The target is GrpE from Leptospirillum, a member of the family of nucleotide exchange factors that serve the chaperone DnaK. The site is a long, mostly helical surface where leucines and phenylalanines lie among polar and charged side chains.

Target sequence: MDDPKKPESFEEEAEAFQEDPAPPTPEGDVEEAGKEGEENPWREKYIRLLADFDNYRKRMAREQEESRKFANESLLKAFLPILDNLERALFHFGKVSSPSPELKALADGVKLTEKQFLELLEKNHVTRVPAQGSVFDPNVHEAMGFSPSEGFEEGAIVDVYQQGYMMQGRLLRPALVTVAQKKEEQSGS

The starting design is a 94-residue minibinder that lays two helices along this surface: HEEEEELEEKEEDLEILEKILPYLEEIYEELVEFREKYKDFVEELEEDEEEDDDDGEDFKERIEEMMEDVEELIEIAEAFIELIEEIIEEAEEE

Modelled complex:
């Protein structure tokens, strides 16, 4: 028990509480005329109520700010399936070995559009999780299963089924991948 | 016959375009839905009026830039859909 749980932190943090309010205003409002009577016990209770109200207001303001931040993250998450569909379209374009000039122009246009989507994400500090050629990391990847893979180290990522994304160090969604396994199937051959 | 080989390539292109078109239509619809949710979110921000906060000012500016980018992407997706539909229609006339 060498670490104090900071039970006295609340009392010593009274200075932090006072940093926010800049008002000598309460002094102006509570003129002596208003408290000349018998309100001795009520004055102390009233001051505590004002402090409680101020703490409540600060907590509500923090909760509103966090809600906006979460809402922006949620909006950006909704963008990710759009990128998935765009990549699937590009995958189908890539299957054509001899595209007509019209099809090639379309594929090039879709590729530029993907670039614009990625630039929008970068403006919002969203970056793609490295997956191809990496070692599996459960903090940013989700394993869908194993791939038998000659030429890969055990635990390396073989296939990427869905790209993962991060926003300023927060994981928006993990990459969905398969992991190399060299065990029984390769030994048994 | 040259025309038979060219026809086979056209049919292959059409199959790919028909597979791609639903993805682009879904992208268009998702972008429009995103825009509508975003409008609701912006209206909530204007009710709060937190202009003096530096973080709030940067946040509003980023949201406005994102809205402009989304509108551009909607127009691009719409243009791709129209172009693909034209290509498919022209191929059916042959």
């Amino acid at each position: 028990m060498d670490d104090p749980k900071k039970p006295e932190s609340f009392e010593e943090e009274a200075e932090a509480f006072q940093e926010d309010p800049a008002p000598p205003t309460p002094e102006g409002d509570v003129e002596e005329a208003g408290k000349e009577g018998e309100e001795n016990p009520w004055r102390e209770k009233y001051i505590r109520l004002l402090a409680d109200f101020d703490n409540y207001r600060k907590r509500m303001a923090r909760e509103q700010e966090e809600s906006r931040k979460f809402a922006n993250e949620s909006l950006l998450k909704a963008f990710l399936p759009i990128l998935d569909n765009l990549e699937r379209a590009l995958f189908h374009f890539g299957k054509v070995s001899s595209p007509s000039p019209e099809l090639k122009a379309l594929a090039d246009g879709v590729k530029l559009t993907e670039k614009q989507f990625l630039e929008l994400l970068e403006k919002n500090h969203v970056t793609r999780v490295p997956a191809q050629g990496s070692v599996f990391d459960p903090n940013v990847h989700e394993a869908m299963g194993f791939s038998p893979s000659e030429g890969f180290e055990e635990g390396a990522i073989v296939d990427v089924y869905q790209q993962g994304y991060m926003m300023q160090g927060r994981l928006l969604r993990p990459a969905l991948v398969t992991v190399a396994q060299k065990k029984e199937e390769q030994s048994g051959s | 016959h040259e025309e038979e080989e060219e026809l086979e390539e056209k049919e292959e292109d059409l199959e790919i375009l028909e597979k791609i078109l639903p993805y682009l239509e879904e992208i268009y619809e998702e972008l429009v839905e995103f825009r509508e949710k975003y409008k609701d979110f912006v209206e909530e921000l204007e009710e709060d009026e937190e202009e003096d906060d530096d973080d709030g000012e940067d946040f509003k500016e980023r949201i406005e830039e994102m809205m402009e980018d989304v509108e551009e992407l909607i127009e691009i997706a719409e243009a791709f859909i129209e172009l693909i539909e034209e290509i498919i229609e022209e191929a059916e006339e042959e």

Nothing here is measured in a laboratory: the structures are computed, and so is the verdict on each change. Each candidate is made from the running best, initially the starting design. Mutated residues always belong to the binder, and the residues they touch belong to GrpE.

Q: What happens with leucine in place of Ile20, threonine in place of Glu30, leucine in place of Phe80 and phenylalanine in place of Leu83? Ile20 touches GrpE's Ala89, His92 and Phe93, and Glu30 touches Ile82. Phe80 covers Leu106, Gly109, Val110 and Thr113, while Leu83 meets Leu106.

A: The candidate is inferior by the score and is dropped. It cannot be placed reliably on the target, so contacts offer no explanation.

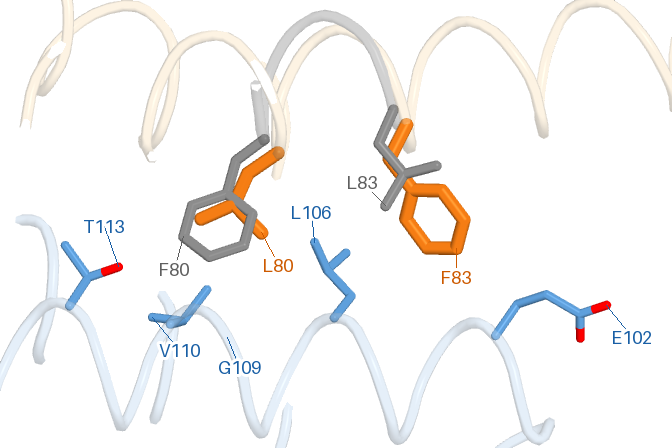
Leucine in place of Phe80 and phenylalanine in place of Leu83 near GrpE's Leu106 and Val110, with old side chains gray, new ones orange and target residues blue. In every panel, a dashed line is a polar contact in that particular model; the text goes by what most predictions agree on, which may be fewer bonds.

Q: What about tyrosine in place of Phe41, which rests against GrpE's Ala71 and Leu75?

A: The prediction is about level, and phenylalanine stays. The modelled placement is too uncertain to show what the added hydroxyl does.

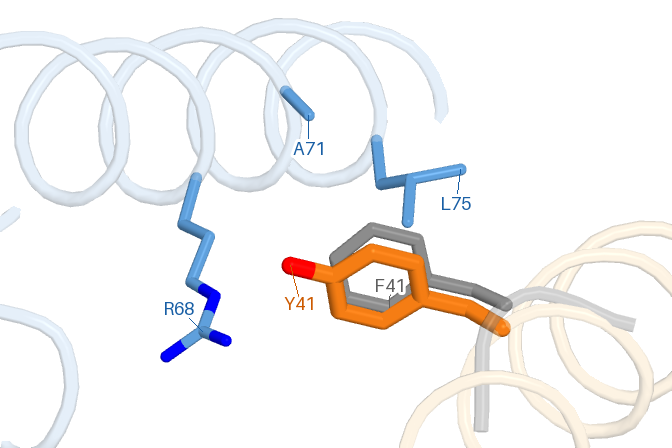
Tyrosine in place of Phe41, beside GrpE's Arg68, Ala71 and Leu75.

Q: Binder Glu50 sits in a loop with no lasting target contact. How does glutamine in its place fare?

A: It is predicted to be tolerated, but is not kept. Although the binder shifts, glutamine also finds no steady partner, which may be why removing the charge matters little.

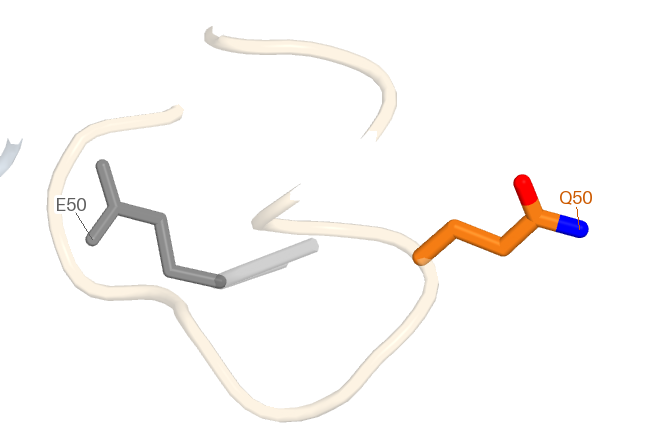
Glutamine in place of Glu50, with the old binder overlaid on the new pose and no target residue near enough to draw.

Q: What follows from alanine in place of Ile20 and phenylalanine in place of Leu73? Ile20, on the first helix, touches GrpE's Ala89, His92 and Phe93; Leu73, on the second, touches Phe117.

A: The pair comes out ahead in the prediction and becomes the running best. Ala20 keeps Ala89 and Phe93, while binder Lys19 takes up His92. Phe73 spans Thr113, Gln116 and Phe117. A broader ring may cover more surface and a smaller residue may let the first helix settle, but their contributions cannot be separated.

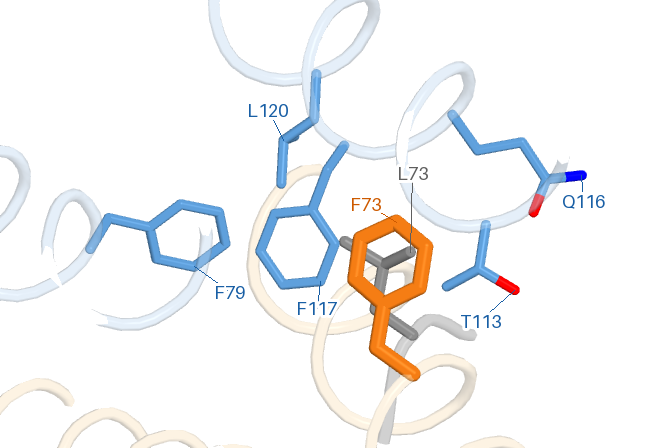
Phenylalanine in place of Leu73, among GrpE's Thr113, Gln116 and Phe117.

Q: Binder Glu30 lies against GrpE's Pro81 and Ile82, hydrogen bonding to the Ile82 backbone and to Asn85. What does glutamine in its place do?

A: The calculation favors it, and it is carried forward. Gln30 loses the backbone bond but keeps the packing and the bond to Asn85, and binder Phe41 picks up Leu75. A neutral amide is probably easier than a charge to shelter beside nonpolar residues.

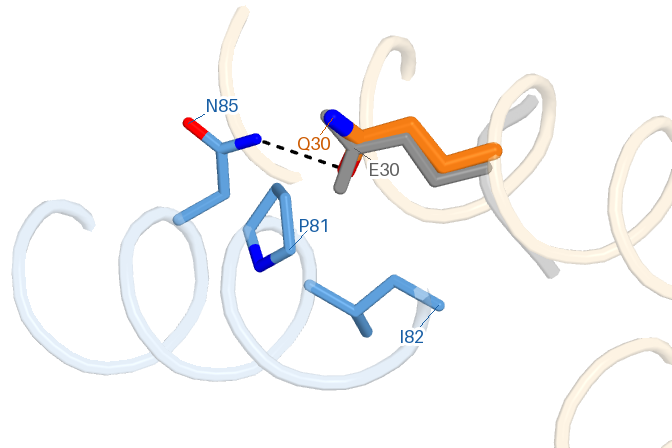
Glutamine in place of Glu30, with GrpE's Pro81, Ile82 and Asn85.

Q: How about serine in place of Tyr23, leucine in place of Gln30, serine in place of Glu50 and threonine in place of Gly56? Tyr23 lies across GrpE's Asn85, Arg88 and His92, Gln30 bonds to Asn85, Glu50 is free, and Gly56 grazes Arg68.

A: This candidate is disfavored by the calculation. Ser23 reaches only Asn85 and Ala89, Leu30 packs without a hydrogen bond, and Ser50 remains free. The losses plausibly outweigh a new bond from Thr56 to Arg68.

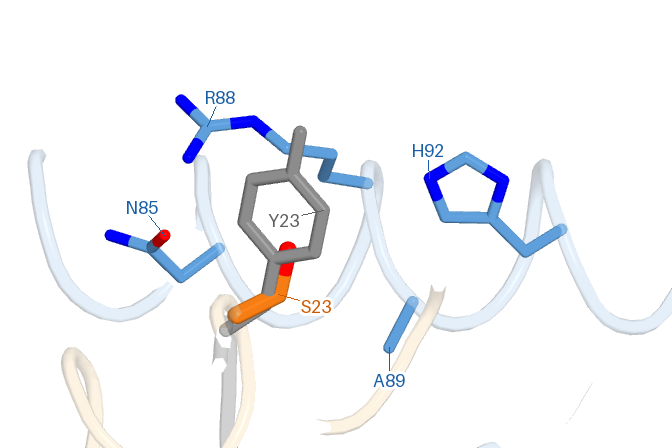
Serine in place of Tyr23, facing GrpE's Asn85, Arg88, Ala89 and His92.

Q: What of asparagine in place of Asp13, methionine in place of Phe34, histidine in place of Phe73 and valine in place of Phe80? Asp13 bonds to GrpE's Ser100 and touches Leu103. Phe34 covers Leu75, Ala78 and Phe79; Phe73 meets Gln116 and Phe117; Phe80 covers Leu106, Gly109 and Val110.

A: Together they are predicted to be damaging. Asn13 loses Ser100, Met34 loses Leu75, and Val80 hardly reaches Leu106 and Val110, though His73 stays in contact. Giving up three nonpolar rings may cost too much packing, but no single mutation can be blamed.

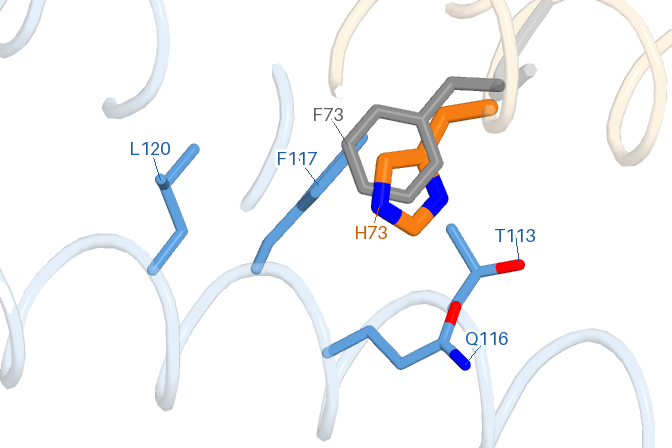
Histidine in place of Phe73, near GrpE's Thr113, Gln116 and Phe117.

Q: Binder Asp69 touches GrpE's Leu120 and forms a salt bridge with Lys123. How does valine in its place compare?

A: It comes out behind in the prediction. Val69 keeps Leu120 but loses the salt bridge, and binder Ile27 parts from Ile82. The position may prefer a polar group near the lysine, and valine's branching is also awkward in a helix.

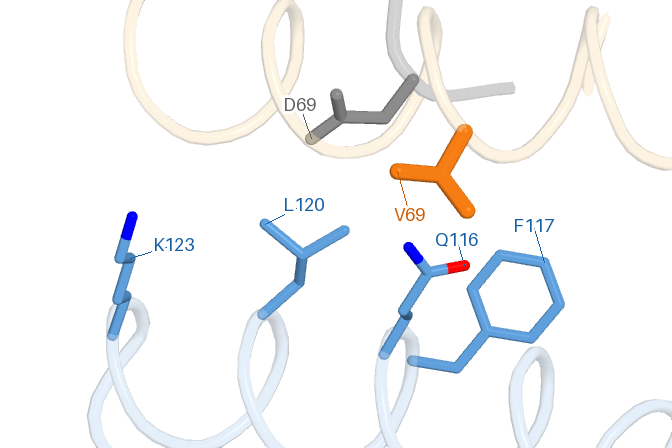
Valine in place of Asp69, near GrpE's Leu120 and Lys123.

Q: What results from glutamate in place of Ile16, glutamate in place of Asp55, valine in place of Gly56 and leucine in place of Val70? Ile16 touches GrpE's His92, Phe93, Val96 and Leu103, Asp55 and Gly56 skim Arg68, and Val70 meets Phe79.

A: The candidate is superior by the score, and all four mutations are kept. Glu16 hydrogen bonds to His92 and touches Lys95. Glu55 forms a salt bridge with Arg68, despite lying near the target's Glu65. Val56 also meets Arg68, and Leu70 adds Phe117. Polar pairing, fuller packing or both could account for the gain.

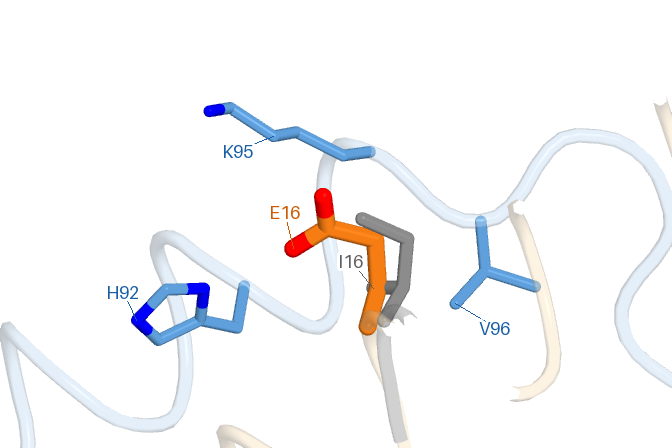
Glutamate in place of Ile16 near GrpE's His92, Lys95 and Val96, with the old binder overlaid on the new pose.

Q: Binder Glu26 now only brushes GrpE's Asn85. What does tyrosine in its place bring?

A: The calculation disfavors it. The ring does settle against Asn85, so the contacts leave this result unexplained.

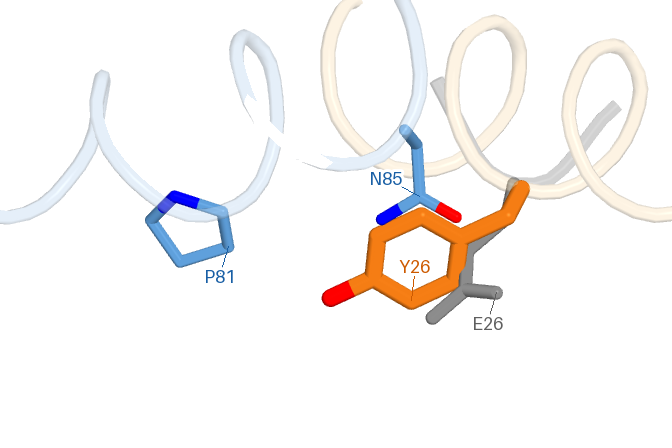
Tyrosine in place of Glu26, beside GrpE's Pro81 and Asn85.

Q: And glutamine in place of Glu26, at that same glancing contact?

A: The score hardly moves, and glutamate stays. Gln26 also just brushes Asn85, suggesting that the charge matters little here.

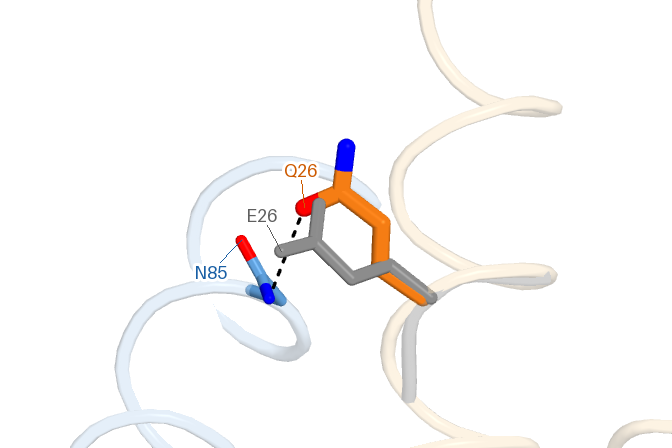
Glutamine in place of Glu26, beside GrpE's Asn85.

Q: What happens with serine in place of Phe34 and methionine in place of Phe59? Phe34 covers GrpE's Leu75, Ala78 and Phe79, and Phe59 touches Asn72.

A: The pair is predicted to be advantageous and joins the running best. Ser34 keeps only Phe79, and Met59 meets Arg68. Meanwhile binder Ile27 regains Ile82 and binder Lys37 reaches Leu75. Removing bulk may let neighbors fit better, though neither mutation is tested alone.

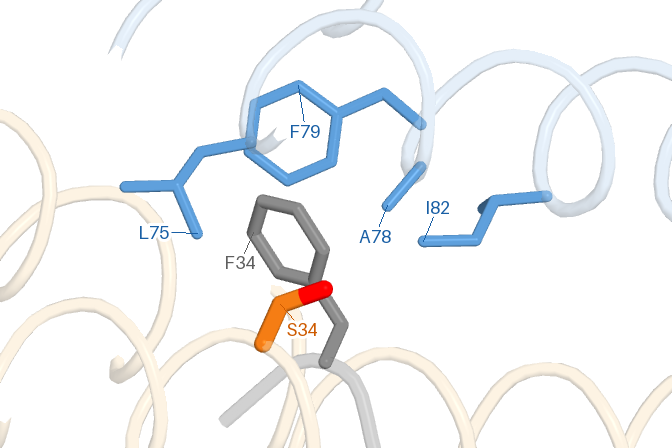
Serine in place of Phe34, facing GrpE's Leu75, Ala78, Phe79 and Ile82.

Q: How about leucine in place of Tyr23, arginine in place of Lys37, lysine in place of Glu55 and alanine in place of Met59? Tyr23 spans GrpE's Asn85, Arg88 and His92, Lys37 touches Leu75, Glu55 lies near the like-charged Glu65, and Met59 meets Arg68.

A: The candidate is inferior by the score. Leu23 trades His92 for Ala89, and Ala59 loses its hold on the target. These changes may outweigh a new hydrogen bond from Arg37 to Ser74 and the relief of repulsion by Lys55.

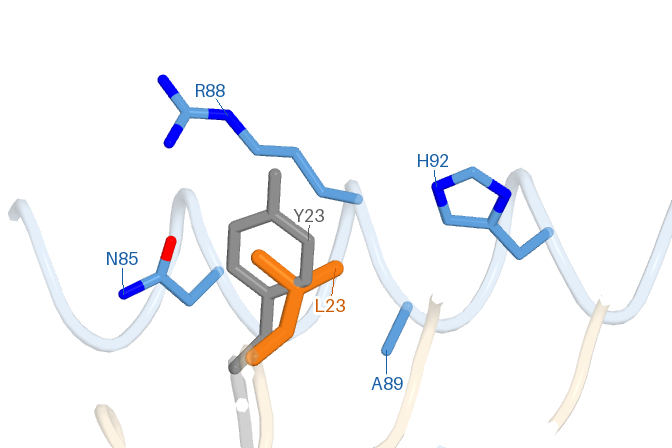
Leucine in place of Tyr23, with GrpE's Asn85, Arg88, Ala89 and His92.

Q: What does valine in place of Tyr23 do by itself, opposite GrpE's Asn85, Arg88 and His92?

A: It comes out far behind in the prediction. Val23 touches Asn85, Arg88 and Ala89 but misses His92, and binder Glu16, Ala20 and Ile27 each lose a packing contact. Serine and leucine also miss His92, so the tyrosine's reach probably helps seat this helix.

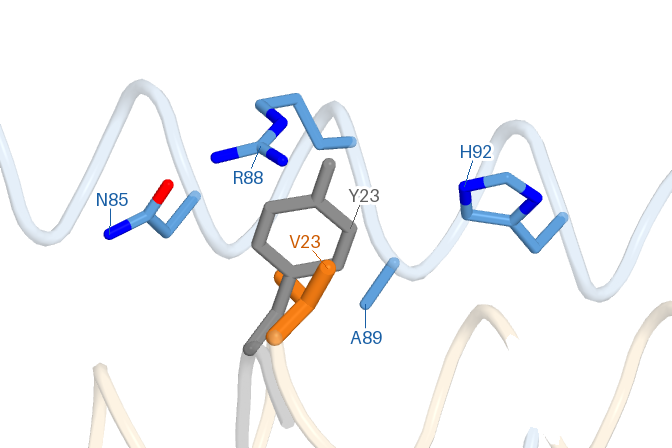
Valine in place of Tyr23, with GrpE's Asn85, Arg88, Ala89 and His92.

Q: Binder Ile76 makes only faint contact with GrpE's Thr113 and Gln116. How does glutamine in its place fare?

A: It is favored by the calculation and carried forward. Gln76 hydrogen bonds to Thr113, and several contacts along the first helix rearrange. A longer, polar side chain seems better matched to these polar neighbors.

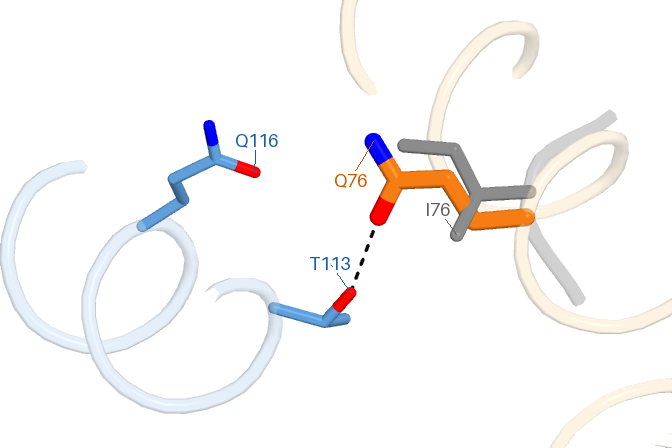
Glutamine in place of Ile76, beside GrpE's Thr113 and Gln116.

Q: What about asparagine in place of Asp69, which by now touches only GrpE's Leu120?

A: It is predicted to be tolerated, and the running best is unchanged. Asn69 keeps Leu120, while binder Glu65 pairs with the target's Lys123. With no salt bridge left to lose at position 69, a similar polar residue apparently suffices.

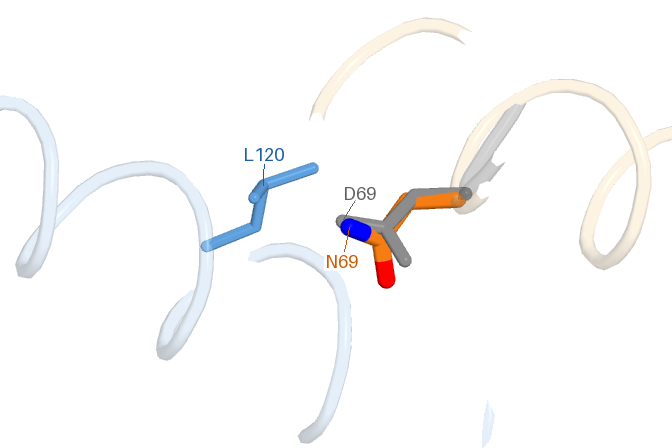
Asparagine in place of Asp69, next to GrpE's Leu120.

Q: Binder Asp13 now touches GrpE's Val96 and Ser97 and bonds to the loop backbone at Ser97 and Ser98. What does asparagine in its place do?

A: The two come out about even, and aspartate stays. Asn13 loses the Ser98 bond but keeps the other contacts, which may be enough to hold the loop.

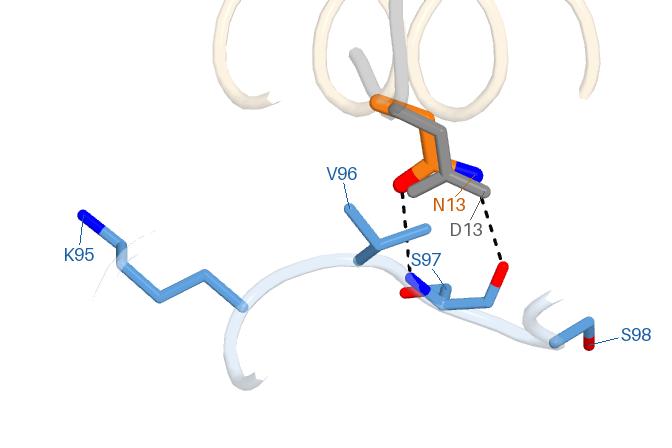
Asparagine in place of Asp13, along GrpE's Val96, Ser97 and Ser98.

Q: What follows from alanine in place of Glu6, which has no regular partner, and methionine in place of Lys19, which rests on GrpE's His92?

A: The calculation shows no clear preference, so neither is kept. Ala6 stays unengaged and Met19 still meets His92, suggesting that this contact depends on a long side chain more than on charge.

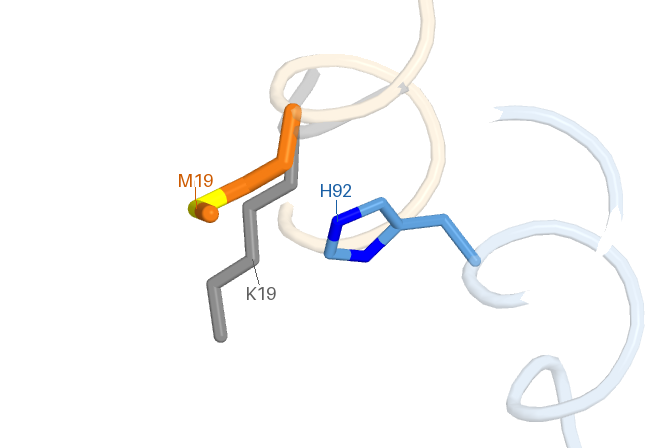
Methionine in place of Lys19, against GrpE's His92.

The overall best is the candidate that introduces Gln76. It also carries Glu16, Ala20, Gln30, Ser34, Glu55, Val56, Met59, Leu70 and Phe73. It is far superior to the start by the score, and its interface is predicted with confidence.

Its sequence: HEEEEELEEKEEDLEELEKALPYLEEIYEQLVESREKYKDFVEELEEDEEEDDDEVEDMKERIEEMMEDLEEFIEQAEAFIELIEEIIEEAEEE

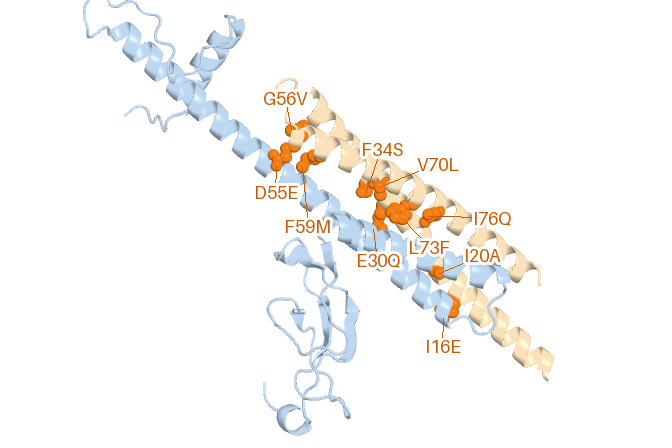
The whole final complex, with GrpE pale blue, the binder pale orange and side chains that differ from the start as orange spheres.

The predictions favor two helices that cover GrpE's nonpolar stripe. Binder Ile27 and Leu31 sit on the target's Ile82, Leu70 on Phe79, Phe73 on Phe117, and Phe80 on Leu106 and Val110. The clearest single preference is for tyrosine at binder position 23, long enough to span the target's Asn85 to His92.

Beside that stripe, they favor hydrogen-bonding amides: Gln30 for the target's Asn85 and Gln76 for its Thr113, each supported by a lone mutation. Aspartate and asparagine serve about equally at binder positions 13 and 69. Small residues at 20 and 34 are favored only as parts of combinations, as are Glu16, Leu70 and Phe73.

The predictions argue against shortening Tyr23, placing valine at 69 or placing tyrosine at 26. Less certainly, they argue against shrinking Phe80, since both candidates that do so fall behind but carry other mutations too.